Editing an antibody against a Jeotgalibaca nitroreductase domain protein

A loop tyrosine, offering both an aromatic face and a hydroxyl group, stood out at the site where an antibody Fv met its target, a nitroreductase domain-containing protein from Jeotgalibaca. Every structure and effect described here was predicted by a model, and none was checked by experiment.

Target sequence: MEFEKVLIQNHPCERFMDVKLTNAQIESVVKAGQSAPILDDLRENFHIAVIRSERALHLLRDSKKEIPEDLVEEMTAGGPVYFIVSVKDHKLAKESIYLYAGIIMGNMQLQATSIFLGYNFASEQKKVELIDTLELKEKLGIPAEFEPVQILKVGYTEEDIKNRKISHGEVFTKIIS

Starting antibody: VH: QVQLVQSGAEVKKPGSSVKVSCKASGGNINDFVISWVRQAPGQGLEWMGWIIPILDNSNYAQKFQGRVIITADESSNTAYMELNSLKSEDTAVYYCAKNDITISRGGGRLSITPVDIWGQGTMVTVSS VL: DIVLTQTPLSLPVSLGDQASISCRSSQSLLYSNGNTYLHWYLQKPGQSPKLLIYKVSNRASGVPDRFSGSGSGTDFTLKISRVEAEDLGVYFCSQRFNSLRLTFGAGTKLELK

Structure prediction before any mutation:
Amino acid sequence: MEFEKVLIQNHPCERFMDVKLTNAQIESVVKAGQSAPILDDLRENFHIAVIRSERALHLLRDSKKEIPEDLVEEMTAGGPVYFIVSVKDHKLAKESIYLYAGIIMGNMQLQATSIFLGYNFASEQKKVELIDTLELKEKLGIPAEFEPVQILKVGYTEEDIKNRKISHGEVFTKIIS
Amino acid sequence: QVQLVQSGAEVKKPGSSVKVSCKASGGNINDFVISWVRQAPGQGLEWMGWIIPILDNSNYAQKFQGRVIITADESSNTAYMELNSLKSEDTAVYYCAKNDITISRGGGRLSITPVDIWGQGTMVTVSS
Amino acid sequence: DIVLTQTPLSLPVSLGDQASISCRSSQSLLYSNGNTYLHWYLQKPGQSPKLLIYKVSNRASGVPDRFSGSGSGTDFTLKISRVEAEDLGVYFCSQRFNSLRLTFGAGTKLELK
């Protein structure tokens, strides 16, 4: 997809199919996040967790819900993949850390759109505060020192590719010439 | 016109396996989603799983996870369902059914029609 | 998981009667693309199911005008304006929830009094 079209067609998806993503599709989205222009001394302050096992997805959907007894431990989920972006605090660059986290998430959602996958943020999962416990972070593969900041869901969809409607009250902009 | 023709009835002992075939004619299985649904005597319809041959992608009902294997062979235009570790409660008529699938050029957008064509059914009897 | 509840489970009729079969979903079947993936099948004795109605109200090819489907959200109805002998059998509602997974109602047996 042409990049200008990606920007216009970048809108969240409400319905996802239970079709597994390929390793190449997942890697493509991860690489887009990794391509963010993070200063070399700040790269260690970011983490991307890729959640594709059925067991981990049950924890993410409802951390208090018991896992069905007949789930295979490493069974790949039959639907969308979740990407959890987390940050590690930095004394001198705190604001920059969250700005870069936004760029990572933005690149990942644009990449998903560019390869015709659907995405959505936080609309169908727990708030990031619910998974910010030592127990849940360990089970999801998130190191203890990292704080989750956003969850991206990516998957196949039947939703049509549509141009995003421009909202009223666009970002205030002044050109000084 | 698309038709799905299934293999013949089978009598099996508990603990054995059965493999039911579903041959498509009048269409290519790479254009289909093939679903497997069973019906125990006097009972309703129970979904077992599906396969999308062109994506090499399958999904199973949790009840059958670990016991069912659904595959497809493009060269023979045939889908298969294998059910292992058979029990008497697996006695049923097994159906394959299809709907059409179209995949966008980028591979991430799907267009899927309703399930419209069913095979004739295969009776599998599990008894001592 | 979505549960489809059909009523009645048995519907005795005389030929020429109007018949009405209900299917209720445990949650809304309206998807963001504007479609409602609620379908109706007829299984005649000794036969496989056949598609009658797709997406609530659309008749499949070859299905007579006496069959009609209606409803929205969670409540759906199949009507037969004048029952004929060939209409006897078991009617199932079906849906696919966010996926290709199929869910079926328990069935409604349409039979002669």

The prefixes H: and L: mark the antibody's heavy and light chains, each numbered sequentially, and target residues carry no prefix. The tyrosine, Tyr156, shared its loop with the acidic Glu158, while another loop supplied Met17, Asp18 and Val19. Each candidate was built on the current lead, initially the starting antibody.

The first candidate combined H:I112R in CDR-H3 with L:Y31A in CDR-L1. The isoleucine had rested against Glu158, hydrogen bonding to it through its backbone, and L:Tyr31 had touched Arg15. In the model, the pair appeared to impair binding severely. No reliable pose emerged, and neither edit could be blamed alone.

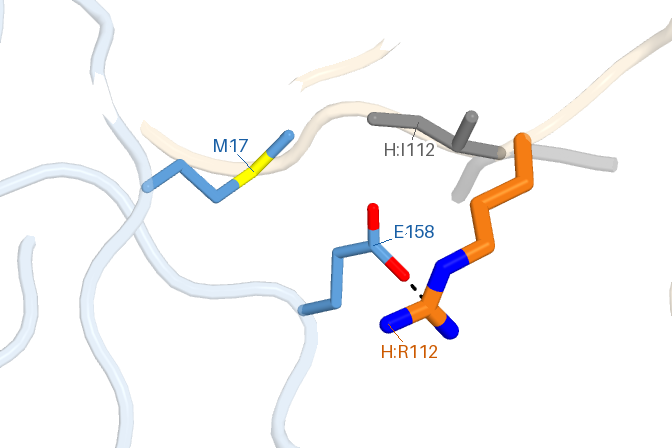
H:I112R near Met17 and Glu158, with the old side chain gray, the new one orange and target residues blue. Each close-up shows one of several predicted models, with close polar atoms joined by dashes; some don't hold up in repeat predictions, and the text doesn't count them.

Next came H:S58T and H:L110I. The serine's backbone had bonded to Lys20, while the leucine had lain against Met17 and Tyr156 with a backbone bond to Thr157. The model expected binding to hold, and the current lead stayed. Both backbone bonds survived, and the isoleucine met Val19 and Tyr156, suggesting that a similar hydrophobic side chain could serve.

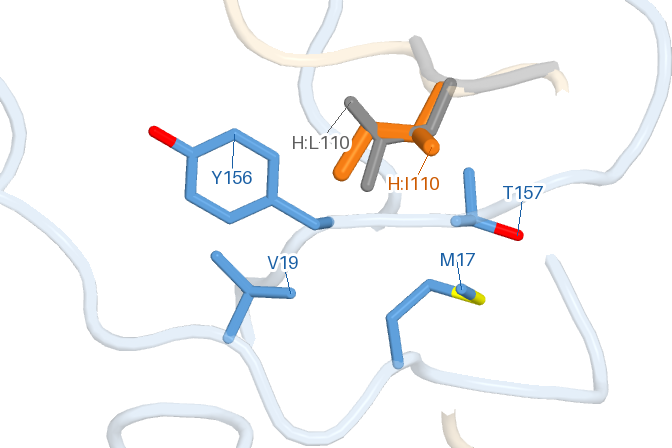
H:L110I with Met17, Val19, Tyr156 and Thr157.

H:L110G removed that leucine's side chain from beside Met17 and Tyr156. Judging by the prediction, it probably weakened binding greatly. The antibody could not be placed with confidence, plausibly because glycine offered no hydrophobic surface and loosened the loop.

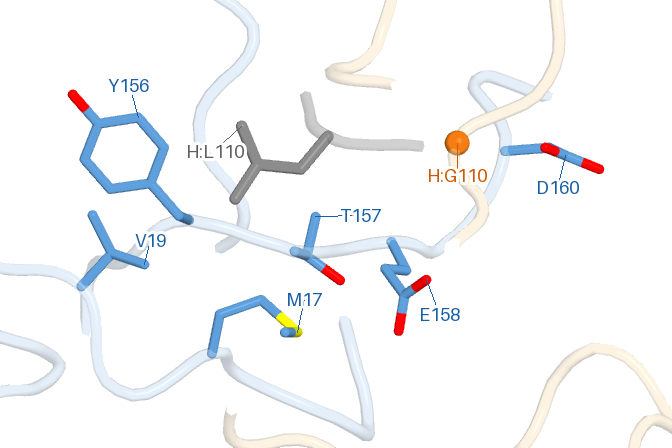
H:L110G laid onto the earlier pose, with Met17, Val19, Tyr156 and Thr157.

H:I112W replaced the isoleucine beside Glu158 with tryptophan. This appeared to cut predicted binding sharply. No dependable pose was available to explain why, though the double ring may have been too large for the space.

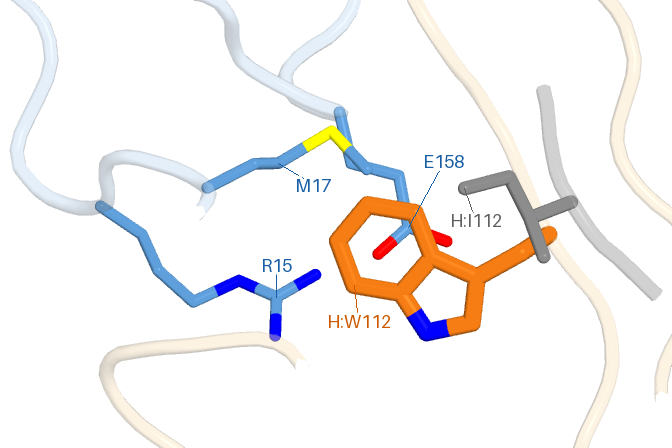
H:I112W with Arg15, Met17 and Glu158.

H:I54Y changed a CDR-H2 residue that had no lasting contact with the target. The model expected binding to rise, and this candidate became the current lead. The tyrosine made no consistent contact either, but H:Asn57 now leaned on Val19 and Lys20, so the benefit may have come indirectly, through the loop's shape.

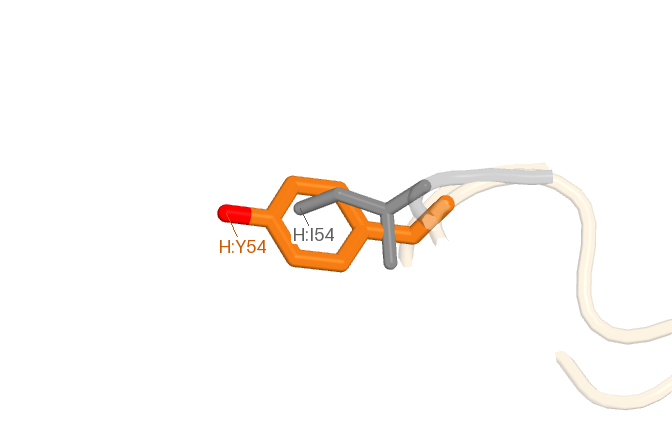
H:I54Y, with no target residue close enough to draw.

H:N59R replaced an asparagine that had hydrogen bonded to both the side chain and the backbone of Asp18. As modelled, it probably impaired binding. The arginine formed a salt bridge with Asp18, but the backbone bond between H:Gly108 and Thr157 disappeared. Charge pairing apparently did not make up for the asparagine's precise fit.

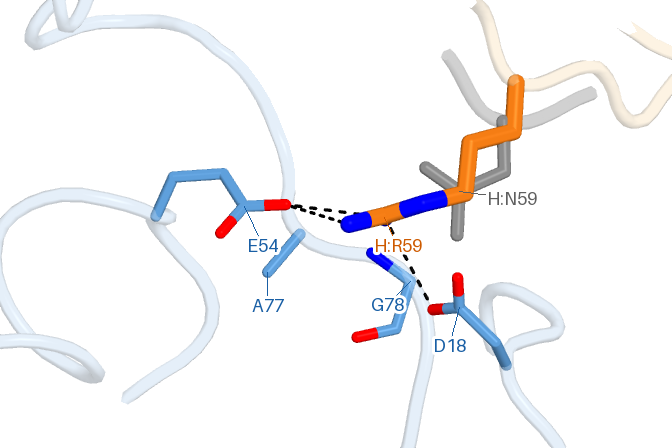
H:N59R with Asp18, Glu54, Ala77 and Gly78.

H:N59K put lysine in place of the same partner of Asp18. It appeared to lower predicted binding too. The lysine made the salt bridge and reached the backbone of Ala77, while H:Ser58 lost its bond to Lys20. Both results suggested that a long, positive side chain here disturbed other contacts.

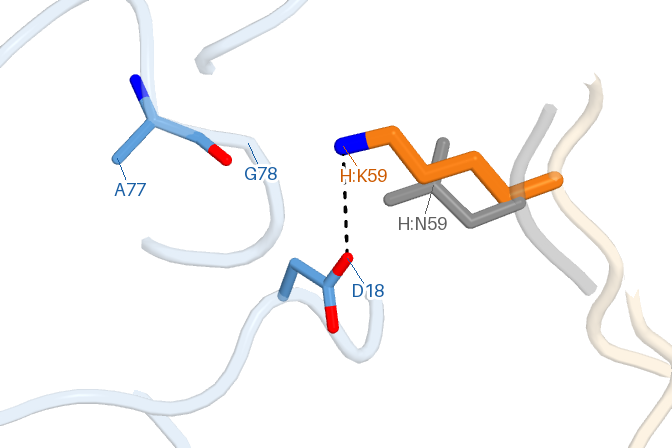
H:N59K with Asp18, Ala77 and Gly78.

L:N98L altered a CDR-L3 asparagine that had only grazed the stretch from Arg15 to Asp18. The model expected binding to fall steeply and found no convincing pose. Such faint contacts did not explain the loss, but the polar amide may have helped shape its own loop.

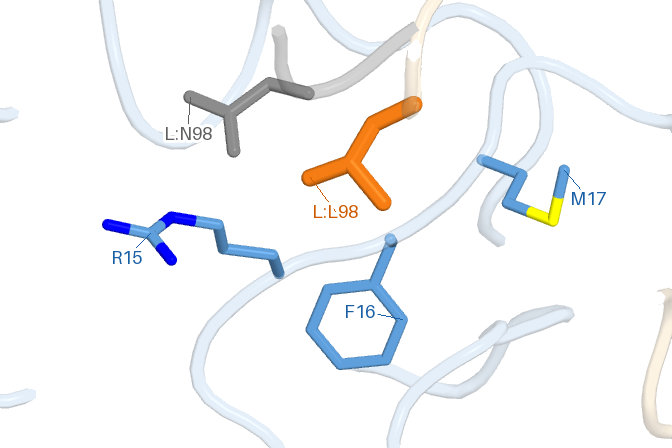
L:N98L with Arg15, Phe16 and Met17.

H:S111Y came together with L:L100M. The serine had brushed Glu158, and the leucine had pressed on Met17 while its backbone bonded to Asp18. By the computation, the pair probably weakened binding. The tyrosine remained marginal, and the methionine kept Met17 but lost the Asp18 bond. CDR-H3 also lost bonds to Thr157 and Leu117, and either edit could have been responsible.

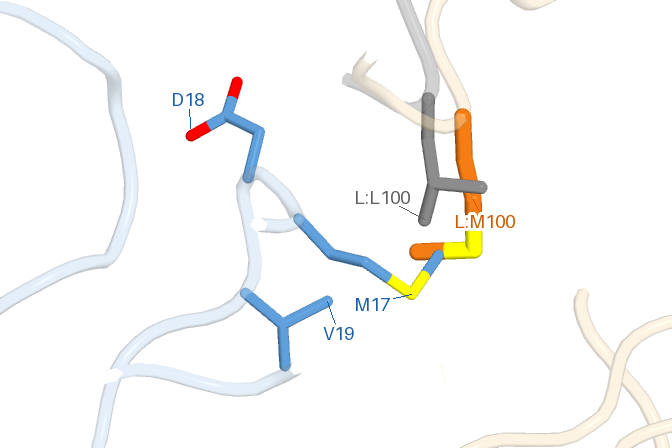
L:L100M with Met17, Asp18 and Val19.

H:S104G and H:I112F both lay in CDR-H3. The serine had lacked a regular partner, and the isoleucine by now made only its backbone bond to Glu158. Together they appeared to improve predicted binding, and both joined the current lead. In a shifted pose, the phenylalanine kept that bond and settled against Met17, Tyr156 and Glu158, while H:Ile103 reached Phe116. A single ring may have fitted where tryptophan could not, although the glycine's flexibility might also have helped.

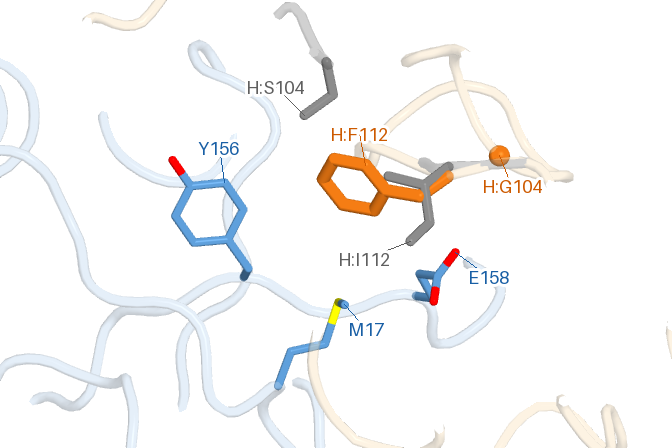
H:I112F and H:S104G with Met17, Tyr156 and Glu158, the old binder laid onto the new pose.

L:Y31W replaced a tyrosine that now lay against Glu158 and hydrogen bonded to its backbone. The model expected binding to fall. The tryptophan touched Arg15 and Glu158 without making that bond, and H:Ser111 lost its own bond to Glu158. Extra ring surface seemed a poor trade for these polar contacts.

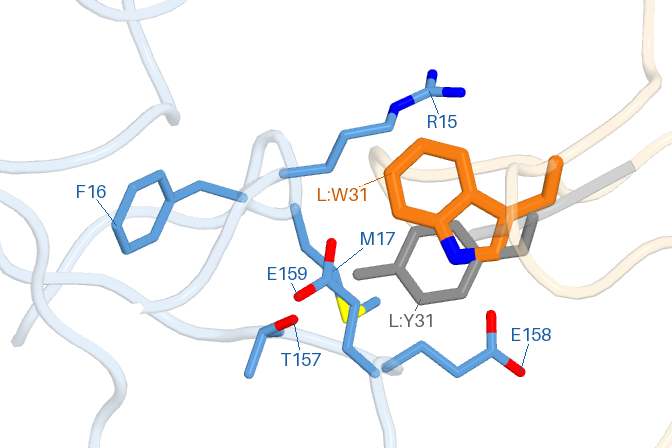
L:Y31W with Arg15, Met17, Glu158 and Glu159.

L:L100V shortened the leucine that had spanned Met17 and Val19. On the model's evidence, it probably damaged binding badly. The valine met Asp18 instead, and the pose moved, costing heavy-chain contacts with Gln9, Thr22 and Phe116. Taken with the methionine candidate, this suggested that leucine's reach and shape both mattered.

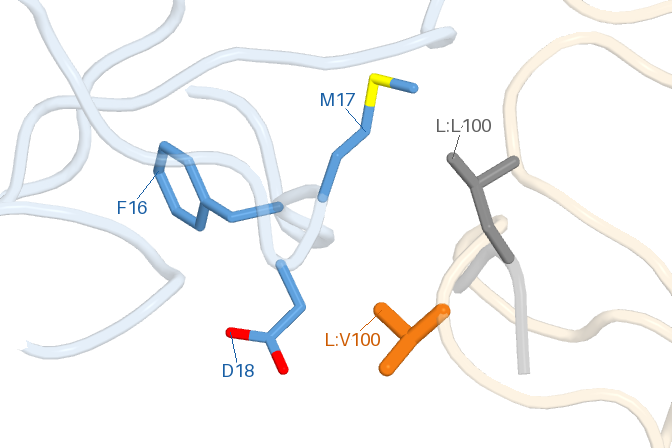
L:L100V with Phe16, Met17 and Asp18, the old binder laid onto the new pose.

H:W50V and H:R105F changed a tryptophan resting on Val19 and an arginine skimming Asp160 and Ile161. They appeared to leave predicted binding about the same and were not kept. Neither new residue held a steady contact, though H:Asn59 gained a bond to the Lys20 backbone that may have offset the losses.

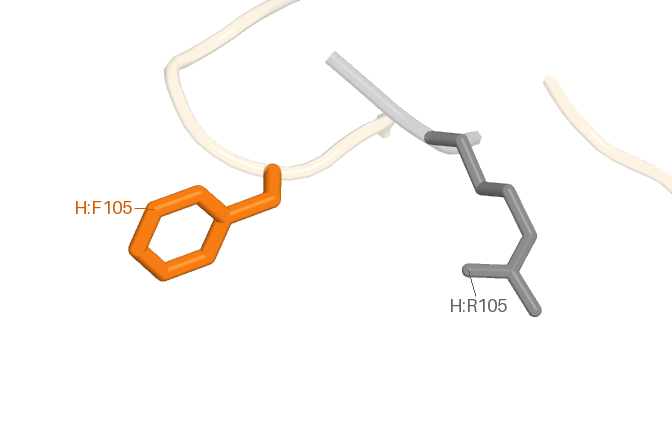
H:R105F, the old binder laid onto the new pose, with no target residue close enough to draw.

H:L55D put aspartate in place of a CDR-H2 leucine that had touched Tyr156. The model expected binding to rise, and the edit entered the current lead. The aspartate stayed against Tyr156 and added a hydrogen bond to it, as suits a carboxylate facing a hydroxyl. The pose shifted, bringing H:Ile52 onto Tyr156, H:Tyr54 onto Phe116 and H:Leu110 onto Met17. These gains presumably outweighed the hydrogen bonds that CDR-H3 gave up.

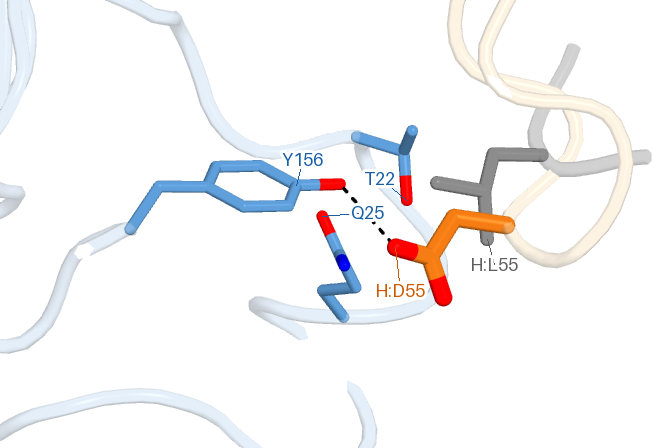
H:L55D with Thr22, Gln25 and Tyr156.

H:G104K and H:G107M added side chains to two glycines, one at the fringe of Phe116 and the other of Asp160 and Ile161. They probably made no real difference to modelled binding and were dropped. The lysine found no stable partner and the methionine only skimmed the target, so both likely remained peripheral.

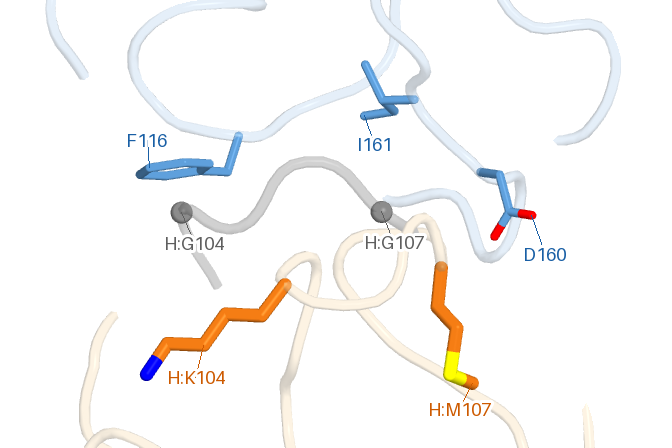
H:G107M and H:G104K with Phe116, Asp160 and Ile161.

L:S99Y enlarged a serine that had sat against Asp18. It appeared to impair predicted binding. The tyrosine touched Met17 as well as Asp18, but L:Asn98 lost its backbone pairing with Asp18 and H:Ile103 left Phe116. The ring may have nudged its neighbours out of place.

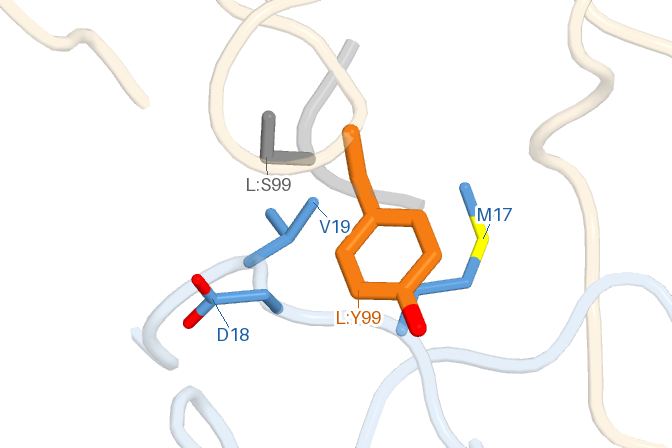
L:S99Y with Met17, Asp18 and Val19.

H:I52L and H:I103L swapped isoleucines that had contacted Tyr156 and Phe116, respectively. The model expected binding to hold, and the current lead stood. Each leucine kept the same partner, suggesting that hydrophobic character mattered more here than branching.

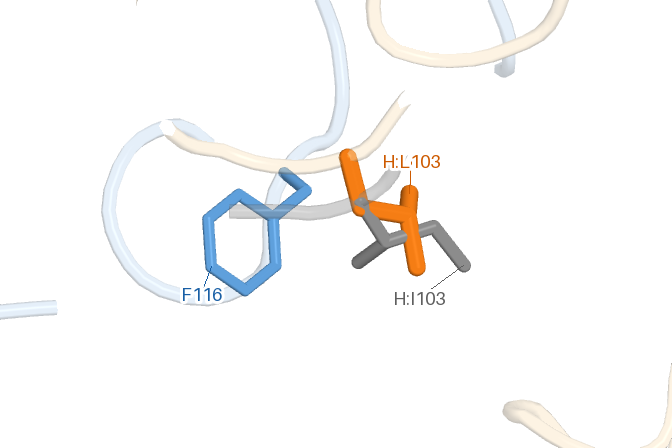
H:I103L with Phe116.

The best design carried H:I54Y, H:L55D, H:S104G and H:I112F. It had a confidently modelled interface and was predicted to bind far better than the starting antibody.

Final antibody: VH: QVQLVQSGAEVKKPGSSVKVSCKASGGNINDFVISWVRQAPGQGLEWMGWIIPYDDNSNYAQKFQGRVIITADESSNTAYMELNSLKSEDTAVYYCAKNDITIGRGGGRLSFTPVDIWGQGTMVTVSS VL: DIVLTQTPLSLPVSLGDQASISCRSSQSLLYSNGNTYLHWYLQKPGQSPKLLIYKVSNRASGVPDRFSGSGSGTDFTLKISRVEAEDLGVYFCSQRFNSLRLTFGAGTKLELK

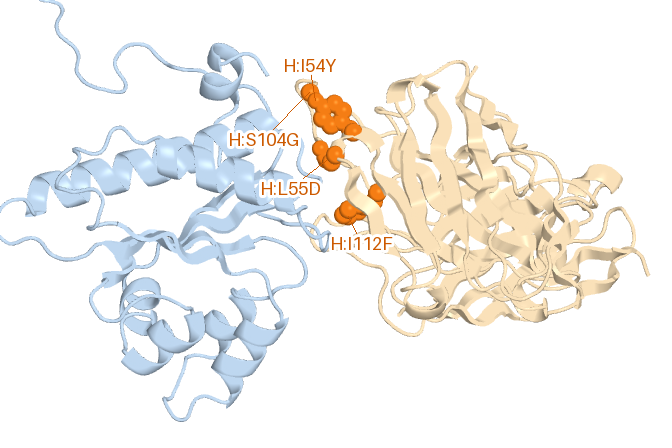
The whole final complex, with the target pale blue, the binder pale orange and side chains that differ from the start as orange spheres.

Overall, the predictions favored hydrophobic cover over Met17, Val19 and Tyr156. That meant leucine at L:100, leucine or isoleucine at H:110 and H:52, and phenylalanine at H:112, which was introduced only together with glycine at H:104. H:Tyr54 and an aliphatic side chain at H:103 extended the cover to Phe116. Among polar contacts, the predictions favored aspartate at H:55 facing Tyr156, tyrosine at L:31 beside Glu158, and the compact L:Asn98 and L:Ser99 along Asp18. They argued against long positive side chains at H:59, glycine at H:110, valine at L:100 and leucine at L:98, and against the bulk of tryptophan at H:112 or L:31 and tyrosine at L:99.